Reshaping a minibinder against a NifU domain protein

The target was a NIF system FeS cluster assembly NifU N-terminal domain-containing protein, possibly just one domain of it: MNDFAKLFEFEDLGQVLVMLDRGDDGPEVRLYFKPDGLGVCSVACSNFPGDEDEQWDHAEKGFATVDSQGVHSIVAKAMKVVPASLG

The starting design was a minibinder of 65 residues: GKLRLIKRPIVDDDGREKTLELWDNEDSGLSLEEFIEKHGAFEVKDPETREEQKKKVLELLRAAR

The site had two sides. On one, the binder's two strands paired with the target strand around S42 and A44 and lay against a largely nonpolar patch that included target V43, A78, V81 and V82. On the other, the binder's two helices and the loop between them covered target F4, L7, L17, M19 and Y32. All structures and binding effects here were computed by a model, and none is an experimental finding.

Each candidate was compared with its parent, the best design up to that point. Substitutions always refer to the binder.

The first candidate combined K7R and I10F, both in the first strand, and the pair made predicted binding stronger. Binder I10 had rested on target A78, whereas phenylalanine reached V43, K77, A78 and V81. A flat ring suits such a patch, since even lysine offers a nonpolar stem. Binder R7 gave up the salt bridge that K7 had made with target D24, so the ring seemed the likelier source of the gain. Both substitutions were carried forward.

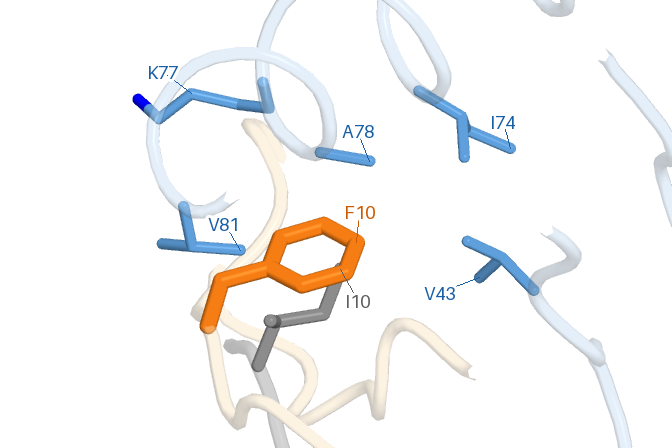
I10F beside target V43, I74, K77, A78 and V81, with the old side chain gray, the new one orange and target residues blue. In every panel, a dashed line is a polar contact in that particular model; only those that persist from model to model count as bonds in the text.

Next came E21D, G29I, E43H and K56R, which together amounted to a predicted upgrade. In the second strand, binder D21 kept the salt bridge to target R30 and the backbone pairing with S42. In the loops, binder I29 settled against target G37, and binder H43 added packing against target R22. Binder R56, in the second helix, still leaned on target F4. The added loop packing may have helped, though no substitution could be credited alone. This became the parent.

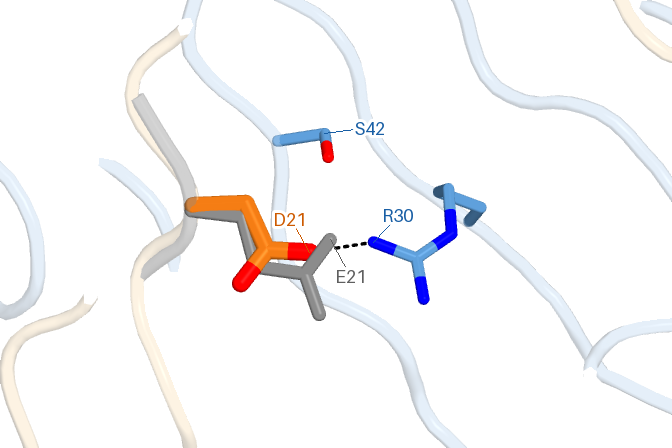
E21D with target R30 and S42.

Given L32T and Q53M, the model expected greatly diminished binding. In the first helix, binder L32 had covered target V40, while the smaller, more polar threonine met L17 instead. Position 53, in the second helix, stayed on target F4. Uncovering the valine was a plausible cost, and the parent stood.

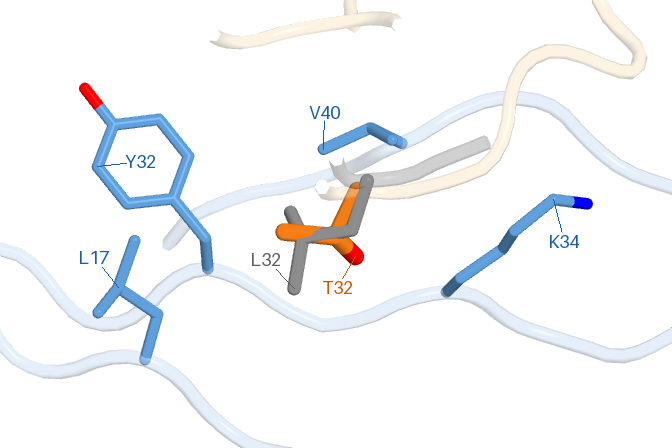
L32T among target L17, Y32, K34 and V40.

For F10W with A64G, the predicted effect was strongly unfavorable. Tryptophan left the patch that binder F10 had covered and contacted only target I74, suggesting that the larger ring did not fit. Binder position 64 only grazed the target either way, although glycine can also loosen the end of a helix. Neither was kept.

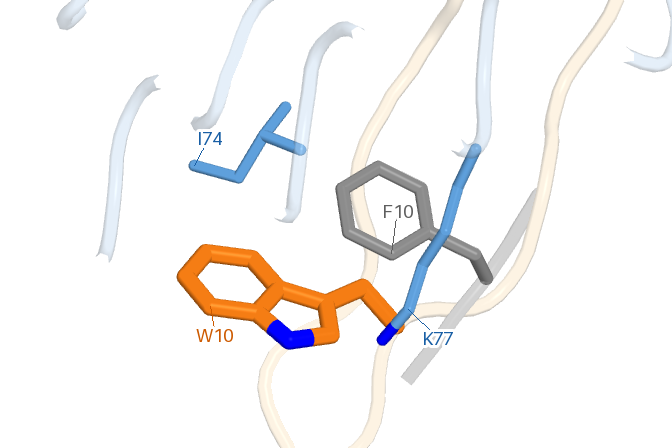
F10W near target I74 and K77, with the old binder laid onto the new pose.

The mutant carrying F10I and K18M was expected to bind less avidly than the parent. Isoleucine held target V43 and A78 but let go of K77 and V81. In the second strand, methionine added target A44 and I74 to the V43 and C45 that binder K18 had touched. That wider reach apparently did not make up for the missing ring, and the pair was dropped.

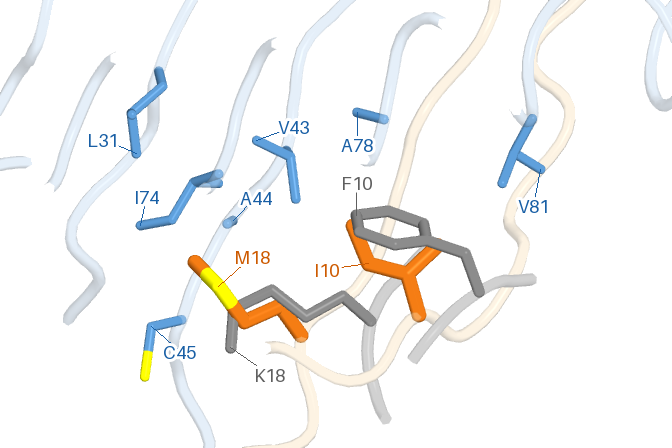
K18M and F10I with target L31, V43, A44, C45, I74, A78 and V81.

R8K and I29M made predicted binding weaker. Lysine lay against target V81 in the first strand, as binder R8 had, but methionine lost the hold of binder I29 on target G37. A flexible, unbranched side chain may have been harder to settle there. The parent stayed.

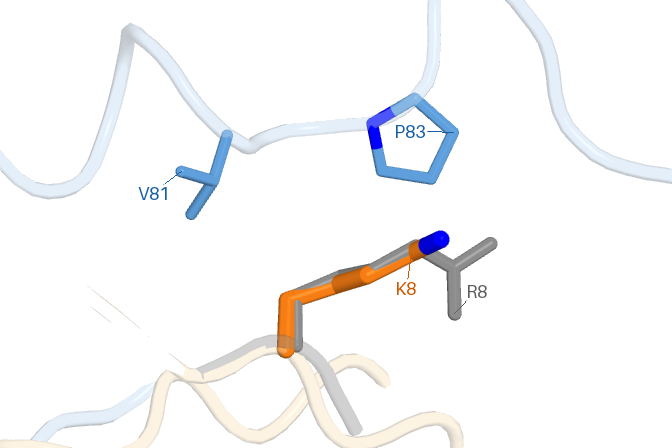
R8K next to target V81 and P83.

L61M with A64D, near the end of the second helix, was a predicted downgrade. Binder L61 had sat against target L7, which methionine only brushed. Binder D64 did reach L7, but brought its negative charge close to target E9. Looser packing and repulsion could both have contributed, and neither substitution went forward.

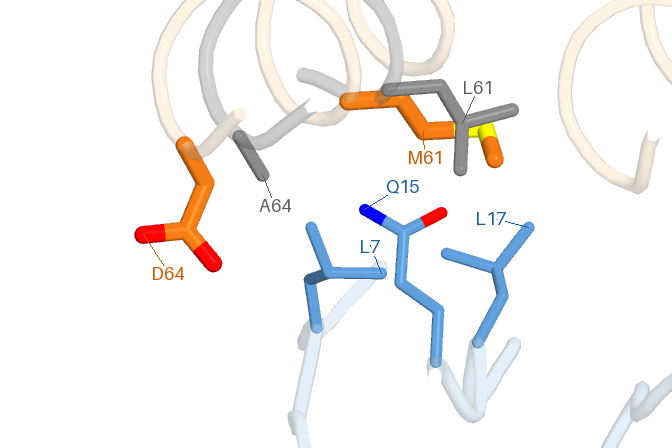
L61M and A64D facing target L7, Q15 and L17.

With R8E and R65H, the model expected binding to fall sharply. Binder R8 had laid its long side chain on target V81, and the shorter, oppositely charged glutamate hardly reached it. The binder's terminal position 65 made no lasting contact in either form, which pointed to position 8 as the likelier cause. The candidate was set aside.

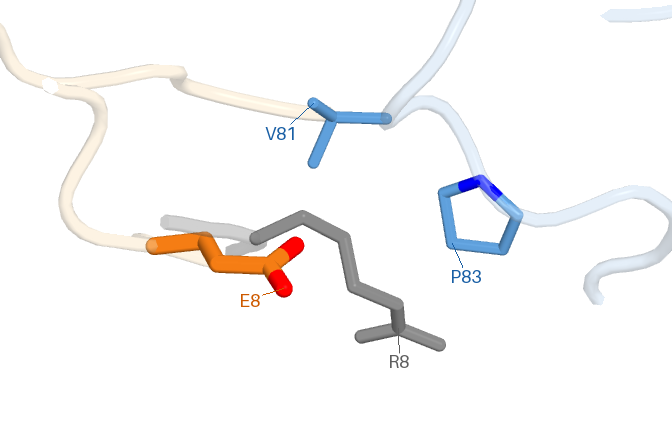
R8E next to target V81 and P83.

The combination of K18V, F35L, Q53W and R65T came out as highly unfavorable for predicted binding. The model could not place this binder reliably, so there were no new contacts to read. In the parent, which was retained, binder K18 lay on target V43 and C45, binder F35 on target Y32 and V40, and binder Q53 on target F4. Shrinking the first two and enlarging the third may have disturbed both sides of the site.

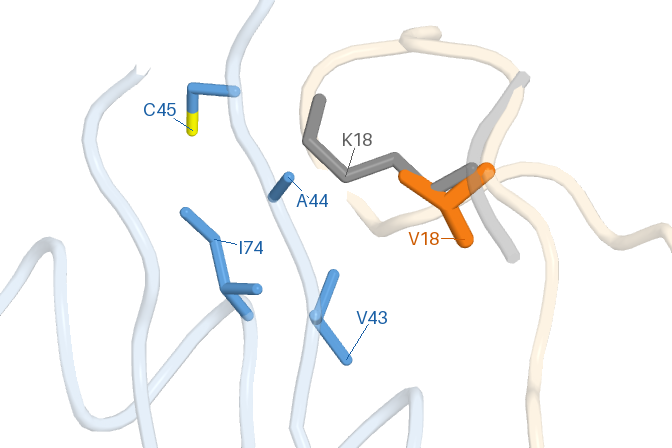
K18V laid onto the parent's pose, with target V43, A44, C45 and I74.

A candidate with I6L, D21P, F42Q and L61R was predicted to bind far less avidly than the parent. Its position on the target was also uncertain. Proline has neither the charge nor the backbone NH of binder D21, which had engaged target R30 and S42. Polar residues also replaced binder F42 and L61, the partners of target M19 and L7. Any of these could have hurt, and all were discarded.

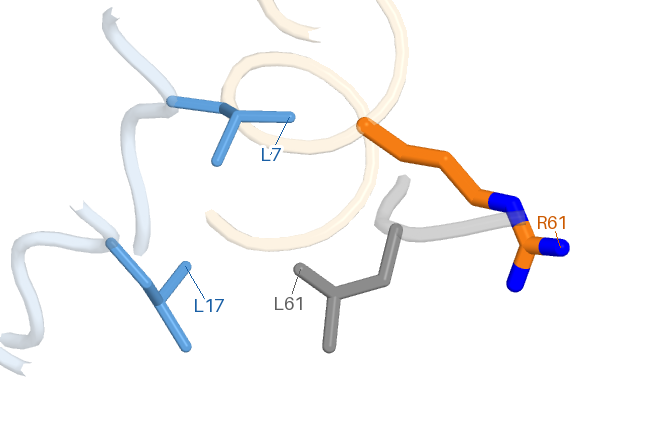
L61R laid onto the parent's pose, with target L7 and L17.

S31L, L32M, F35L and R65Y together made predicted binding much weaker. No dependable arrangement of the complex emerged. Binder S31 and R65 had contributed little contact, but binder L32 and F35 had shared target V40, with F35 also on Y32. Reshaping that face of the first helix was a possible explanation, and the parent was unchanged.

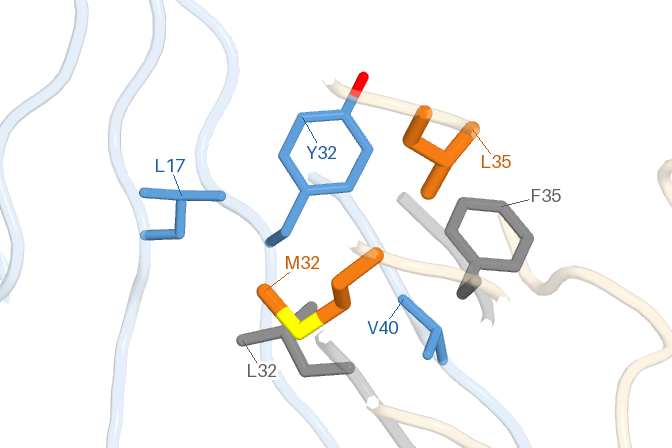
L32M and F35L with target L17, Y32 and V40.

P9L, L20I, L32M and F42H added up to a large predicted downgrade. Binder L20, in the second strand, had nestled among target F33, C41, V81 and V82, while isoleucine shifted to V43, A78 and V81. Binder H42 lost target M19, and binder F10 slipped off target K77 and V81. Binder L9 and M32 both gained packing, but apparently too little to compensate. None was kept.

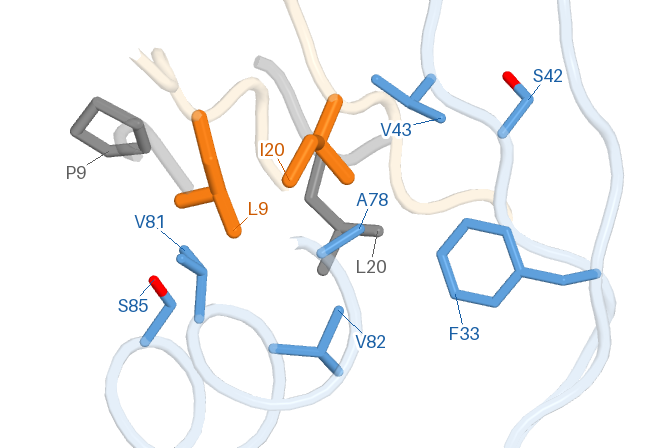
L20I and P9L with target F33, S42, V43, A78, V81, V82 and S85.

Given R4M and F10L, both in the first strand, the model expected much poorer binding. Binder R4 had only skimmed target L86, and methionine found no stable partner. Leucine retained just target A78 from the patch under binder F10, suggesting that being hydrophobic was not enough here. The parent stood.

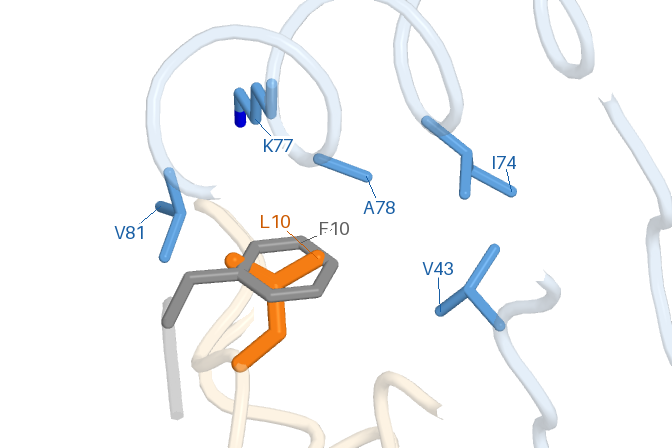
F10L beside target V43, I74, K77, A78 and V81.

The predicted effect of F10V with F35W was strongly unfavorable. Binder W35 still covered target Y32 and V40, as the phenylalanine had, but binder V10 made only glancing contact with target V43 and V81. The exposed patch was the more obvious problem, although tryptophan's extra bulk could not be ruled out. Both were dropped.

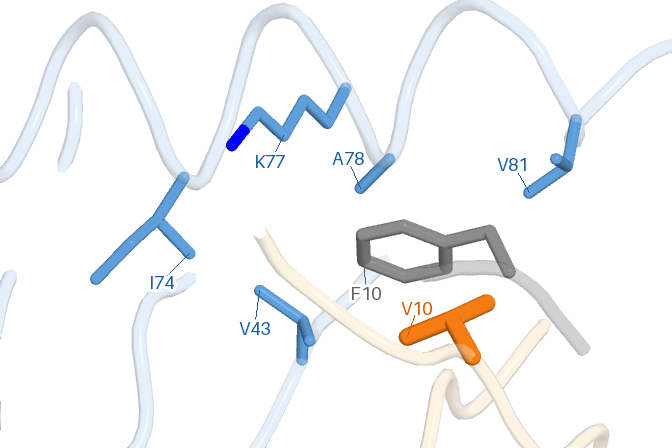
F10V beside target V43, I74, K77, A78 and V81.

The mutant with L20I and A64V was expected to bind less tightly than the parent. Isoleucine again traded target F33 and C41 for V43 and A78, this time keeping both V81 and V82, while binder V64 had no consistent contact. Isoleucine branches closer to the backbone than leucine, which may have kept it out of the same recess. The parent was retained.

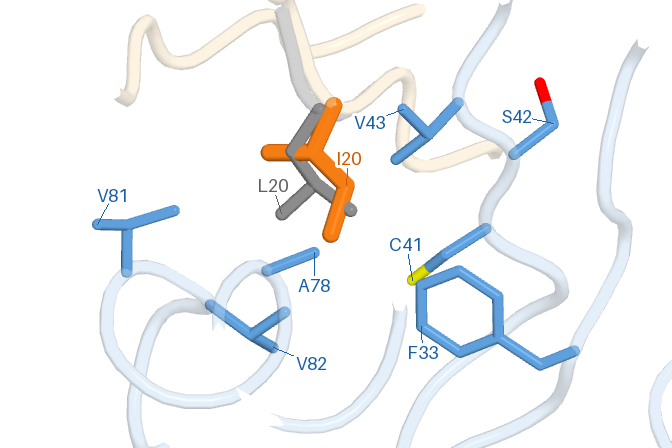
L20I among target F33, C41, S42, V43, A78, V81 and V82.

L5R and L22I made predicted binding stronger. Binder L5, in the first strand, had lacked a regular partner, and arginine formed a salt bridge with target D24. In the second strand, binder I22 gave up target G39 but kept C41, P83 and L86. Its neighbor, binder W23, gained packing on target V40 and C41 and a hydrogen bond to S42. The charge pair, the better-seated strand or both may have accounted for the gain, and this became the parent.

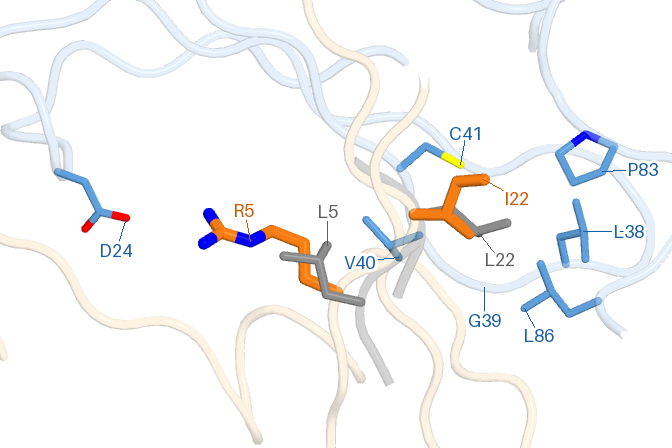
L22I and L5R with target D24, L38, G39, V40, C41, P83 and L86.

On that background, K18M with F42P was a predicted downgrade. Methionine once more extended to target A44 and I74, but proline abandoned target M19, on which binder F42 had rested. Losing that ring and constraining its loop may have outweighed the gain. K18M was never tried alone, so its own effect stayed unclear. The pair was not kept.

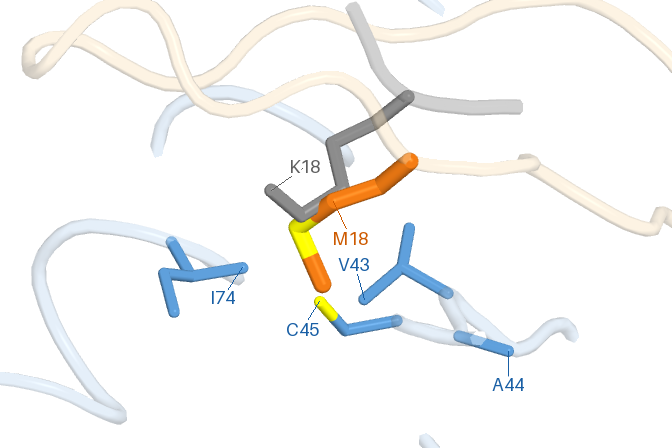
K18M with target V43, A44, C45 and I74.

Given F10V and L60I, the model expected diminished binding. Valine touched target K77 and A78 but lost V43 and V81. In the second helix, isoleucine kept target A5 and L7 but lost the contact of binder L60 with target K6. Both covered less of the target, a plausible reason for the decline, and the parent stayed.

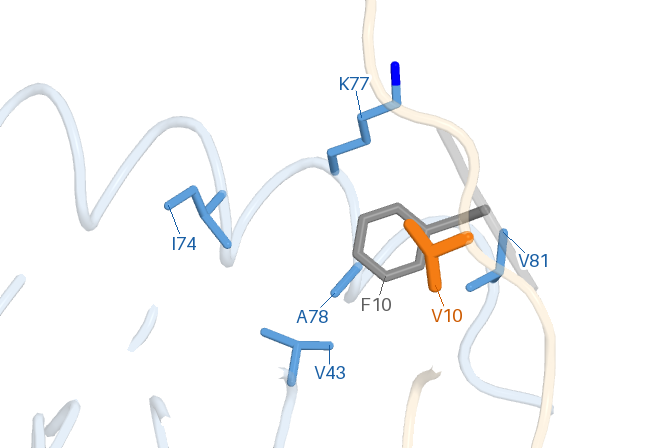
F10V beside target V43, I74, K77, A78 and V81.

The best design overall therefore carried L5R, K7R, I10F, E21D, L22I, G29I, E43H and K56R. It was predicted to bind far better than the start, with a confidently modelled interface: GKLRRIRRPFVDDDGREKTLDIWDNEDSILSLEEFIEKHGAFHVKDPETREEQKKRVLELLRAAR

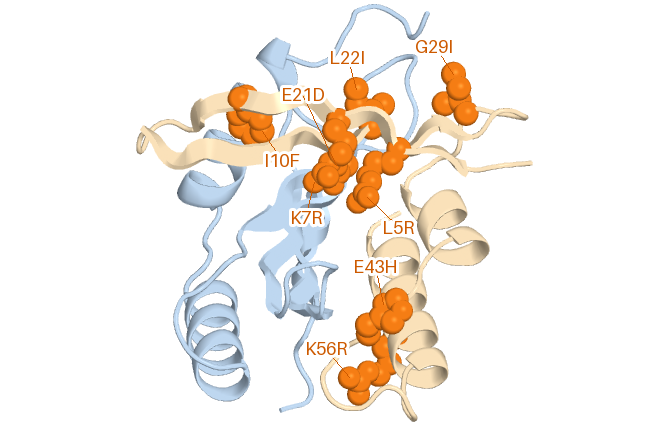
The whole final complex, with the target pale blue, the binder pale orange and side chains that differ from the start as orange spheres.

Because substitutions always came in groups, the lessons about single positions remain inferences. On the strand side, the predictions favored phenylalanine at binder position 10, spanning target V43, K77, A78 and V81; every candidate that replaced it, whether with an aliphatic residue or tryptophan, fared worse. They also favored leucine over isoleucine at binder position 20, reaching target F33 and C41, and a long arginine at binder position 8 beside target V81. Binder I22 and W23 covered the area around target C41. The preferred design paired opposite charges as well: binder R5 with target D24, binder D21 with target R30, binder D13 with target K77 and binder K45 with target E60.

On the helical side, the predictions favored keeping the nonpolar cover, with binder L32 and F35 over target V40 and Y32, binder F42 on target M19, and binder L60 and L61 on target L7. Binder Q53, R56 and V57 surrounded target F4, and binder I29 rested on target G37. The choices to avoid, by the same predictions, were proline in the pairing strand or at binder position 42, acidic residues at binder positions 8 and 64, and smaller or more polar replacements for the side chains that covered the target's hydrophobic patches.